User: A phenylalanine sits on a helix at this site, which also holds several arginines and a loop rich in small polar residues. The target is a bacterial zeta toxin domain-containing protein, and the binder is a 72-residue minibinder.

Target sequence: MSPRIIIIAGPNGAGKTTFAREFLPFEADCPIFVNADLIAAGIAPFQPETVVFRAGRLMLQELAHHSAEGCSFAFETTLSGRSYAPMIDTWRANGYTVKLIFLSLASADEAVARVANRVRQGGHNIPTETIRRRFESGLIHFRDTYRHRVDFWQLFDNSGDSPLLIEERANP

Starting binder: MKIEFYMASDDEFLSVEDENGTESNYYTEYDGGTLTFYLSDRPKGLTDEELKEGALKYYPDAENFNIIELDQ

How are mutations to the binder judged?

Model: Every effect rests on how a model rates the interface it predicts, so structures and outcomes alike are computed, not measured. Each trial is compared with the running best, initially the starting binder, which the model cannot place reliably on the target.

User: What does A8S/D10K do?

Model: The predicted effect is negative. The binder gains a hydroxyl in its first strand and reverses a charge in the following loop. Neither version docks convincingly, so contacts cannot explain the result.

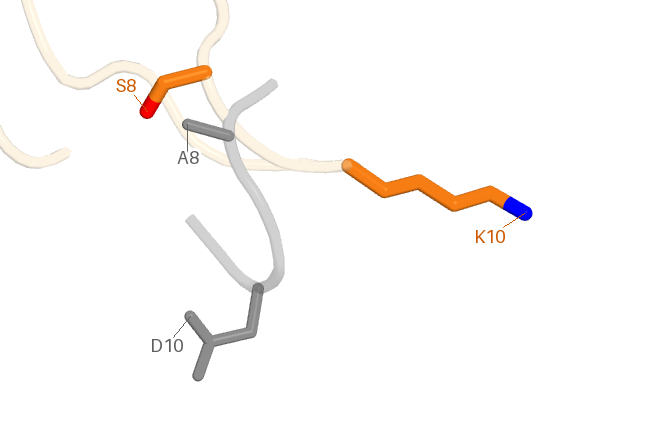
A8S/D10K, with the old binder laid onto the new pose, old side chains gray and new ones orange; target residues, blue in close-ups, are too distant to appear. Throughout, dashed lines are the polar contacts of just the one model drawn; the description keeps to bonds found in a majority of the models.

User: And D10K alone?

Model: This too has a negative predicted effect. Lysine is unfavorable even without the serine, though the placement remains too uncertain to say why. The starting binder stays the running best.

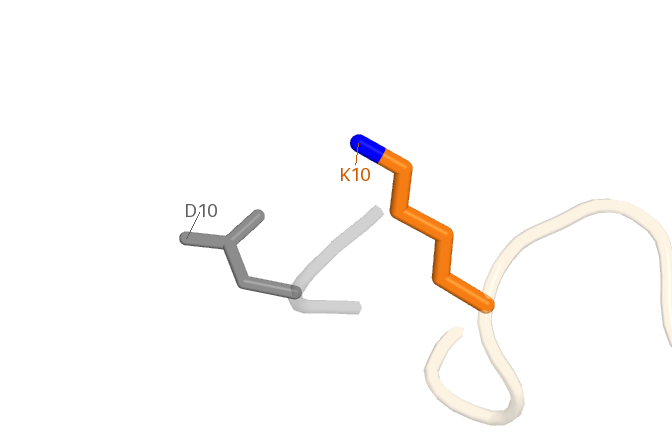
D10K, with the old binder laid onto the new pose and no target residue near enough to draw.

User: What about S9M/E29I?

Model: The predicted effect is positive, and both mutations are carried forward. The binder now has a defined position: its loop residue M9 lies against target D37, A40 and V52, while I29, in its third strand, meets target R133. Added nonpolar surface plausibly helps, but neither mutation can be credited alone.

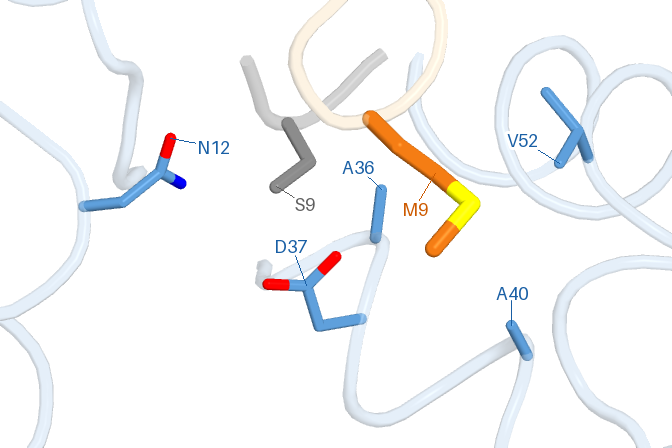
S9M with target N12, A36, D37, A40 and V52.

User: How does M7E fare?

Model: It joins the running best with a positive predicted effect. In the binder's first strand, M7 touches target G81 and Y84 and has a backbone hydrogen bond to target S83. Glutamate still rests against Y84 and hydrogen bonds to target T77, suggesting that this spot rewards a polar tip.

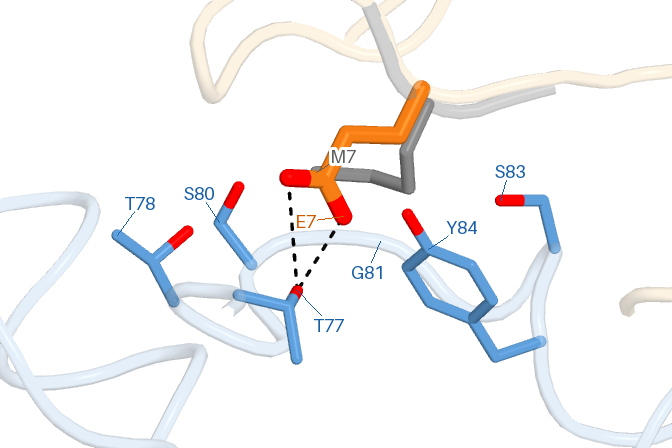
M7E with target T77, T78, S80, G81, S83 and Y84.

User: What happens with D10M?

Model: The effect is predicted to be negative. Binder D10 forms a salt bridge with target R134, a hydrogen bond to target N12 and backbone hydrogen bonds with target S80 and R134, while touching target T78. Methionine removes a like charge near target D37, but leaves no reliable pose. The polar network probably outweighs that repulsion.

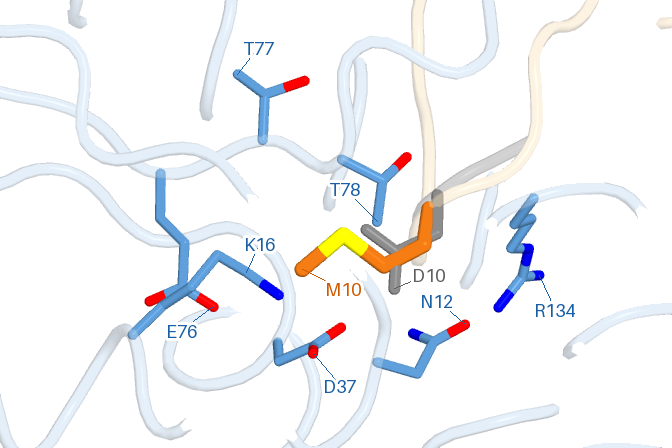
D10M with target N12, D37, T78, R134 and their neighbors.

User: And E50Q?

Model: The predicted effect is neutral, so the running best stands. At this position in the binder's helix, neither the acid nor the amide keeps a steady contact with the target.

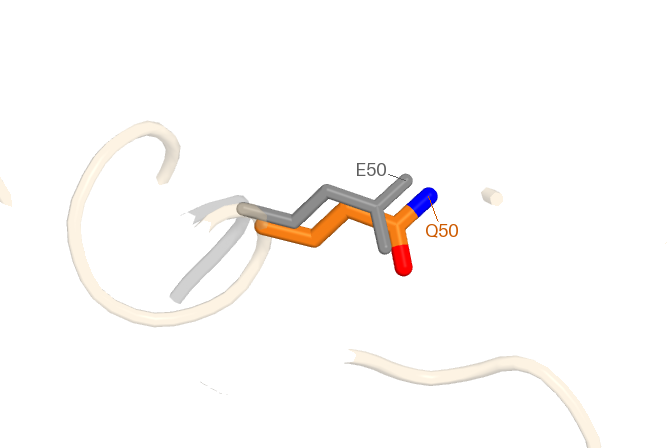
E50Q, with no target residue close enough to show.

User: What does E7L do?

Model: It has a strongly negative predicted effect. Leucine cannot reproduce the hydrogen bond from binder E7 to target T77, and the docking becomes uncertain. Since methionine supports a pose here in an earlier design, leucine's branched shape may also fit poorly.

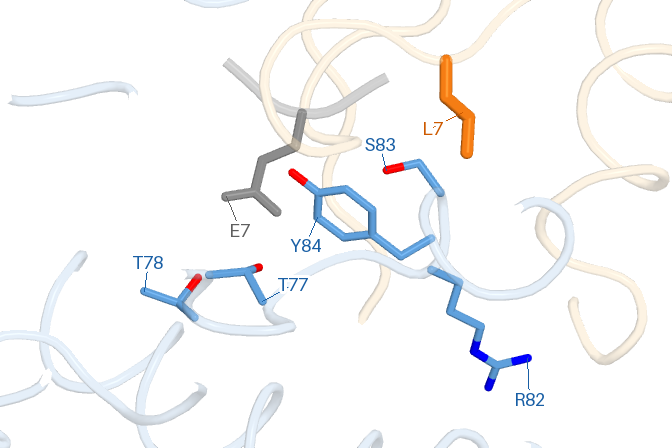
E7L laid onto the earlier pose, with target T77, T78, R82, S83 and Y84.

User: How about Y6F/F13I?

Model: The predicted effect is strongly positive, and the pair is kept. In the binder's first strand, F6 retains the tyrosine's contacts with target R57 and L60 and adds G56. In its second strand, F13 touches target V52 and F53, whereas I13 touches only F53.

Elsewhere, binder E7 gains a hydrogen bond to target Y84, and binder Y27 trades a hydrogen bond to target R133 for packing against F53. Binder D11 loses its salt bridge to R133, and binder E12 its hydrogen bond to the target R82 backbone. A better nonpolar fit along the target helix may outweigh these losses, though the two mutations' shares are unknown.

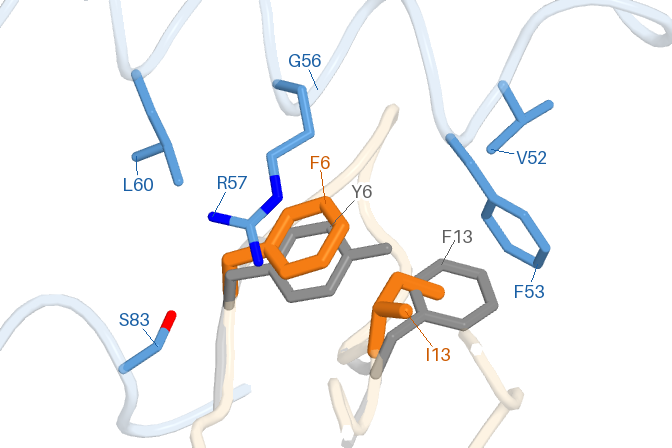
Y6F/F13I with target V52, F53, G56, R57, L60 and S83.

User: What comes of Y59W?

Model: A negative predicted effect, so tyrosine stays. Binder Y59, in a loop, leans on target R82, and tryptophan also reaches target G81 and H141. Binder M9 and Y27 gain packing too, but binder E12 loses a hydrogen bond to the target S83 backbone. The larger ring may disturb the fit along that loop.

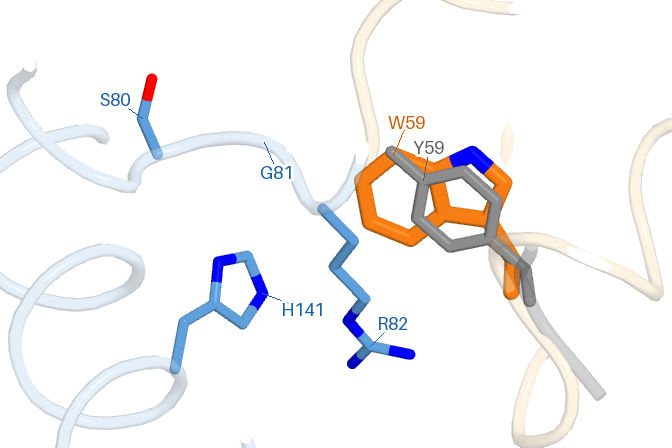
Y59W with target S80, G81, R82 and H141.

User: And D10N/I13F?

Model: Here the predicted effect is strongly negative. Binder N10 still touches target T78 and R134, but lacks the salt bridge and the hydrogen bond to target N12. Binder F13 meets target F53 as isoleucine does, while binder Y27 loses that contact. Both the missing charge and the altered packing could contribute.

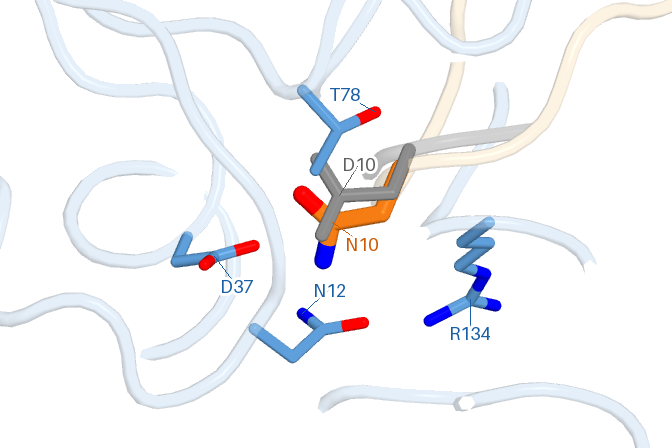
D10N with target N12, D37, T78 and R134.

User: What does D10W/Y58D give?

Model: The pair has a large negative predicted effect. Tryptophan replaces the aspartate that pairs with target R134, and the binder's helix loses the Y58 ring that rests on target S83 and P86. With no trustworthy pose, the new contacts are unknown.

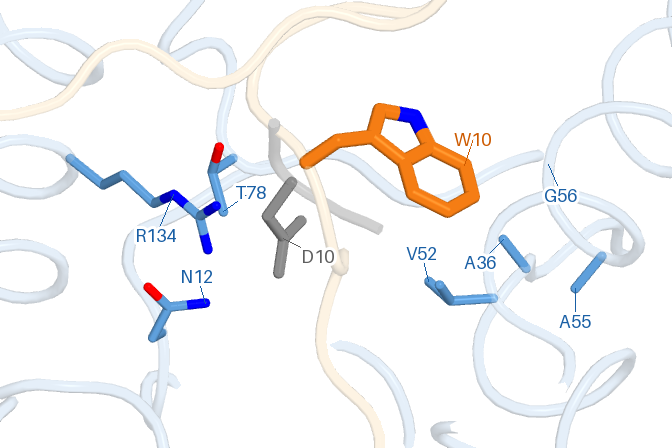
D10W with target N12, A36, V52, T78, R134 and their neighbors.

User: And D10I/Y58W?

Model: Again the predicted effect is strongly negative, and the binder cannot be placed with confidence. Position 58 stays aromatic this time, but isoleucine cannot supply the polar bonds of binder D10's side chain. That loss is a plausible cause, though the bulkier tryptophan may share the blame.

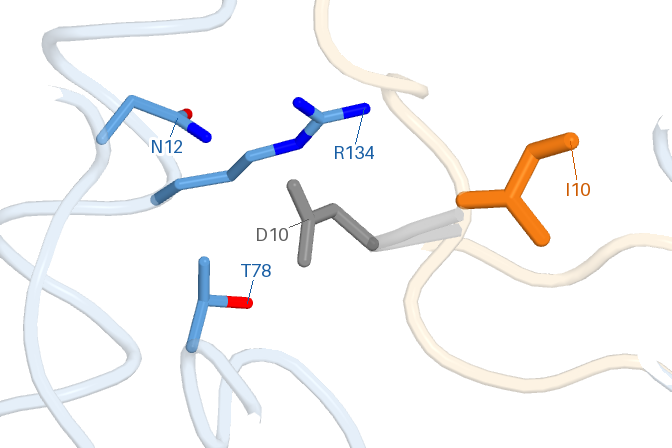
D10I laid onto the earlier pose, with target N12, T78 and R134.

User: What about Y27E?

Model: Its predicted effect is negative. In the binder's third strand, Y27 lies against target F53, whereas glutamate finds no lasting partner. Binder A8 and M9 also lose some packing. A new salt bridge from binder E4 to target R57 apparently does not make up for this.

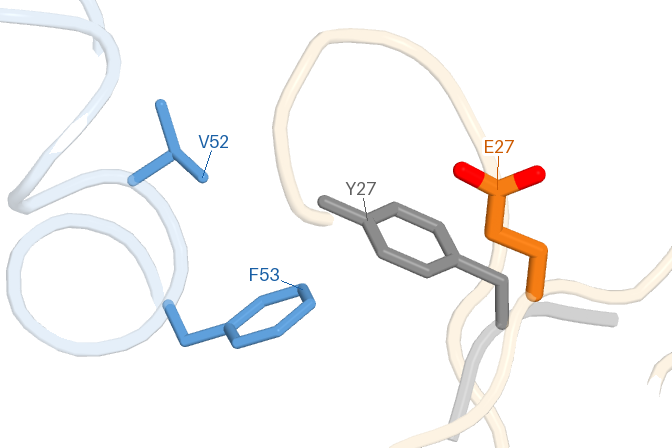
Y27E with target V52 and F53.

User: How does I29D turn out?

Model: The prediction is a strongly negative effect. Binder I29 packs against target R133, and aspartate forms a salt bridge with it instead. Meanwhile, backbone hydrogen bonds from binder E7 to target S83 and from binder D10 to target R134 disappear. Arginine offers a hydrocarbon stretch as well as a charge, and packing there may better preserve the surrounding geometry.

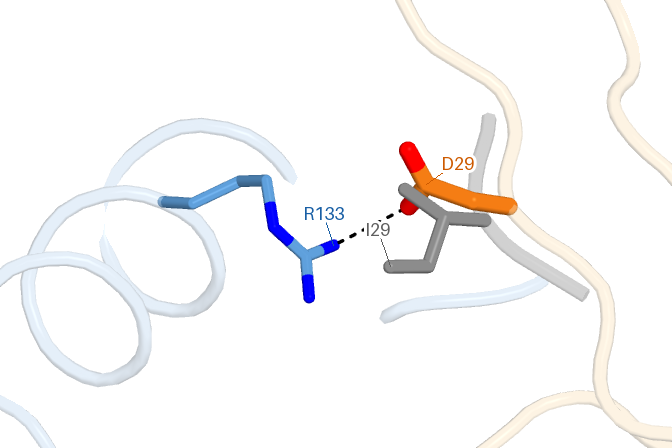
I29D with target R133.

User: What does D10N/E12D do?

Model: The predicted effect is negative. In the binder's second strand, D12 keeps glutamate's contacts with target G81 and S83 and adds a hydrogen bond to the target R82 backbone. Binder D11 gains bonds to target S80 and R133. Yet binder N10 again lacks the salt bridge to target R134 and the hydrogen bond to target N12, which may outweigh the gains, although this trial does not isolate it.

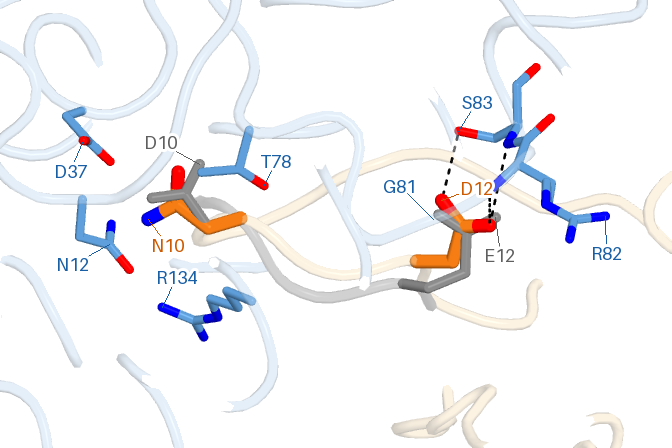
D10N/E12D with target N12, D37, T78, G81, R82, S83 and R134.

User: And Y58L?

Model: The predicted effect is positive, making this the running best. Binder Y58 touches target S83 and P86; leucine keeps P86 and engages target R82 through packing and a backbone hydrogen bond. Binder E12 also bonds to the R82 backbone, and binder M9 reaches target A36. The smaller side chain may let the helix settle against the target loop.

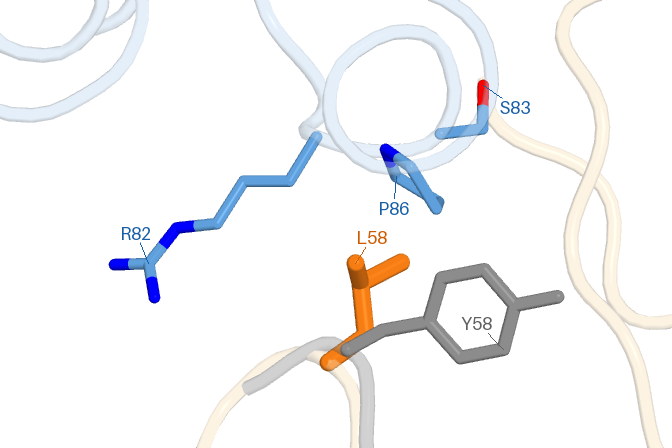
Y58L with target R82, S83 and P86.

User: Which design is best overall?

Model: The one carrying Y6F/M7E/S9M/F13I/E29I/Y58L. Relative to the start, the predicted effect is strongly positive, and the interface is modelled with confidence.

Final binder: MKIEFFEAMDDEILSVEDENGTESNYYTIYDGGTLTFYLSDRPKGLTDEELKEGALKLYPDAENFNIIELDQ

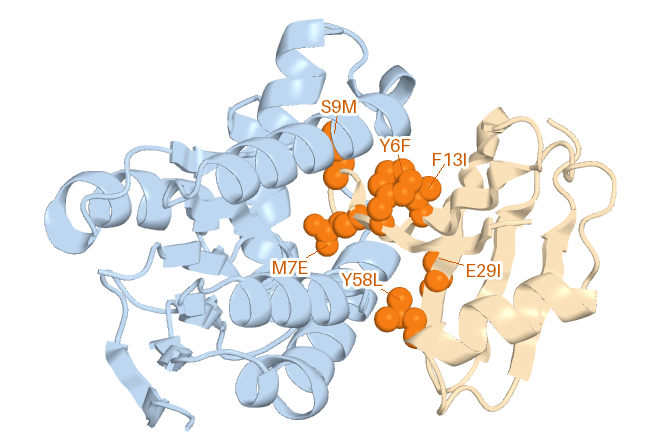
The final complex, with the target pale blue, the binder pale orange and side chains that differ from the start as orange spheres.

User: What does this target want from a binder?

Model: The predictions favor precisely placed acids among nonpolar contacts. Binder position 10 suits aspartate, facing target N12 and R134, and position 7 suits glutamate, bonding to target T77 and Y84.

Around them, the favored binder has methionine at 9 against target A40 and V52, phenylalanine at 6 beside target G56, R57 and L60, and isoleucine at 13 with tyrosine at 27 against target F53. Isoleucine at 29 meets target R133, and leucine at 58 meets target R82 and P86. Support for the choices at 6, 9 and 13 comes only from paired mutations.

The predictions argue against replacing binder D10, or placing leucine at 7, glutamate at 27, aspartate at 29 or tryptophan at 59. An extra salt bridge or a larger ring need not raise predicted affinity when other contacts are lost along the way.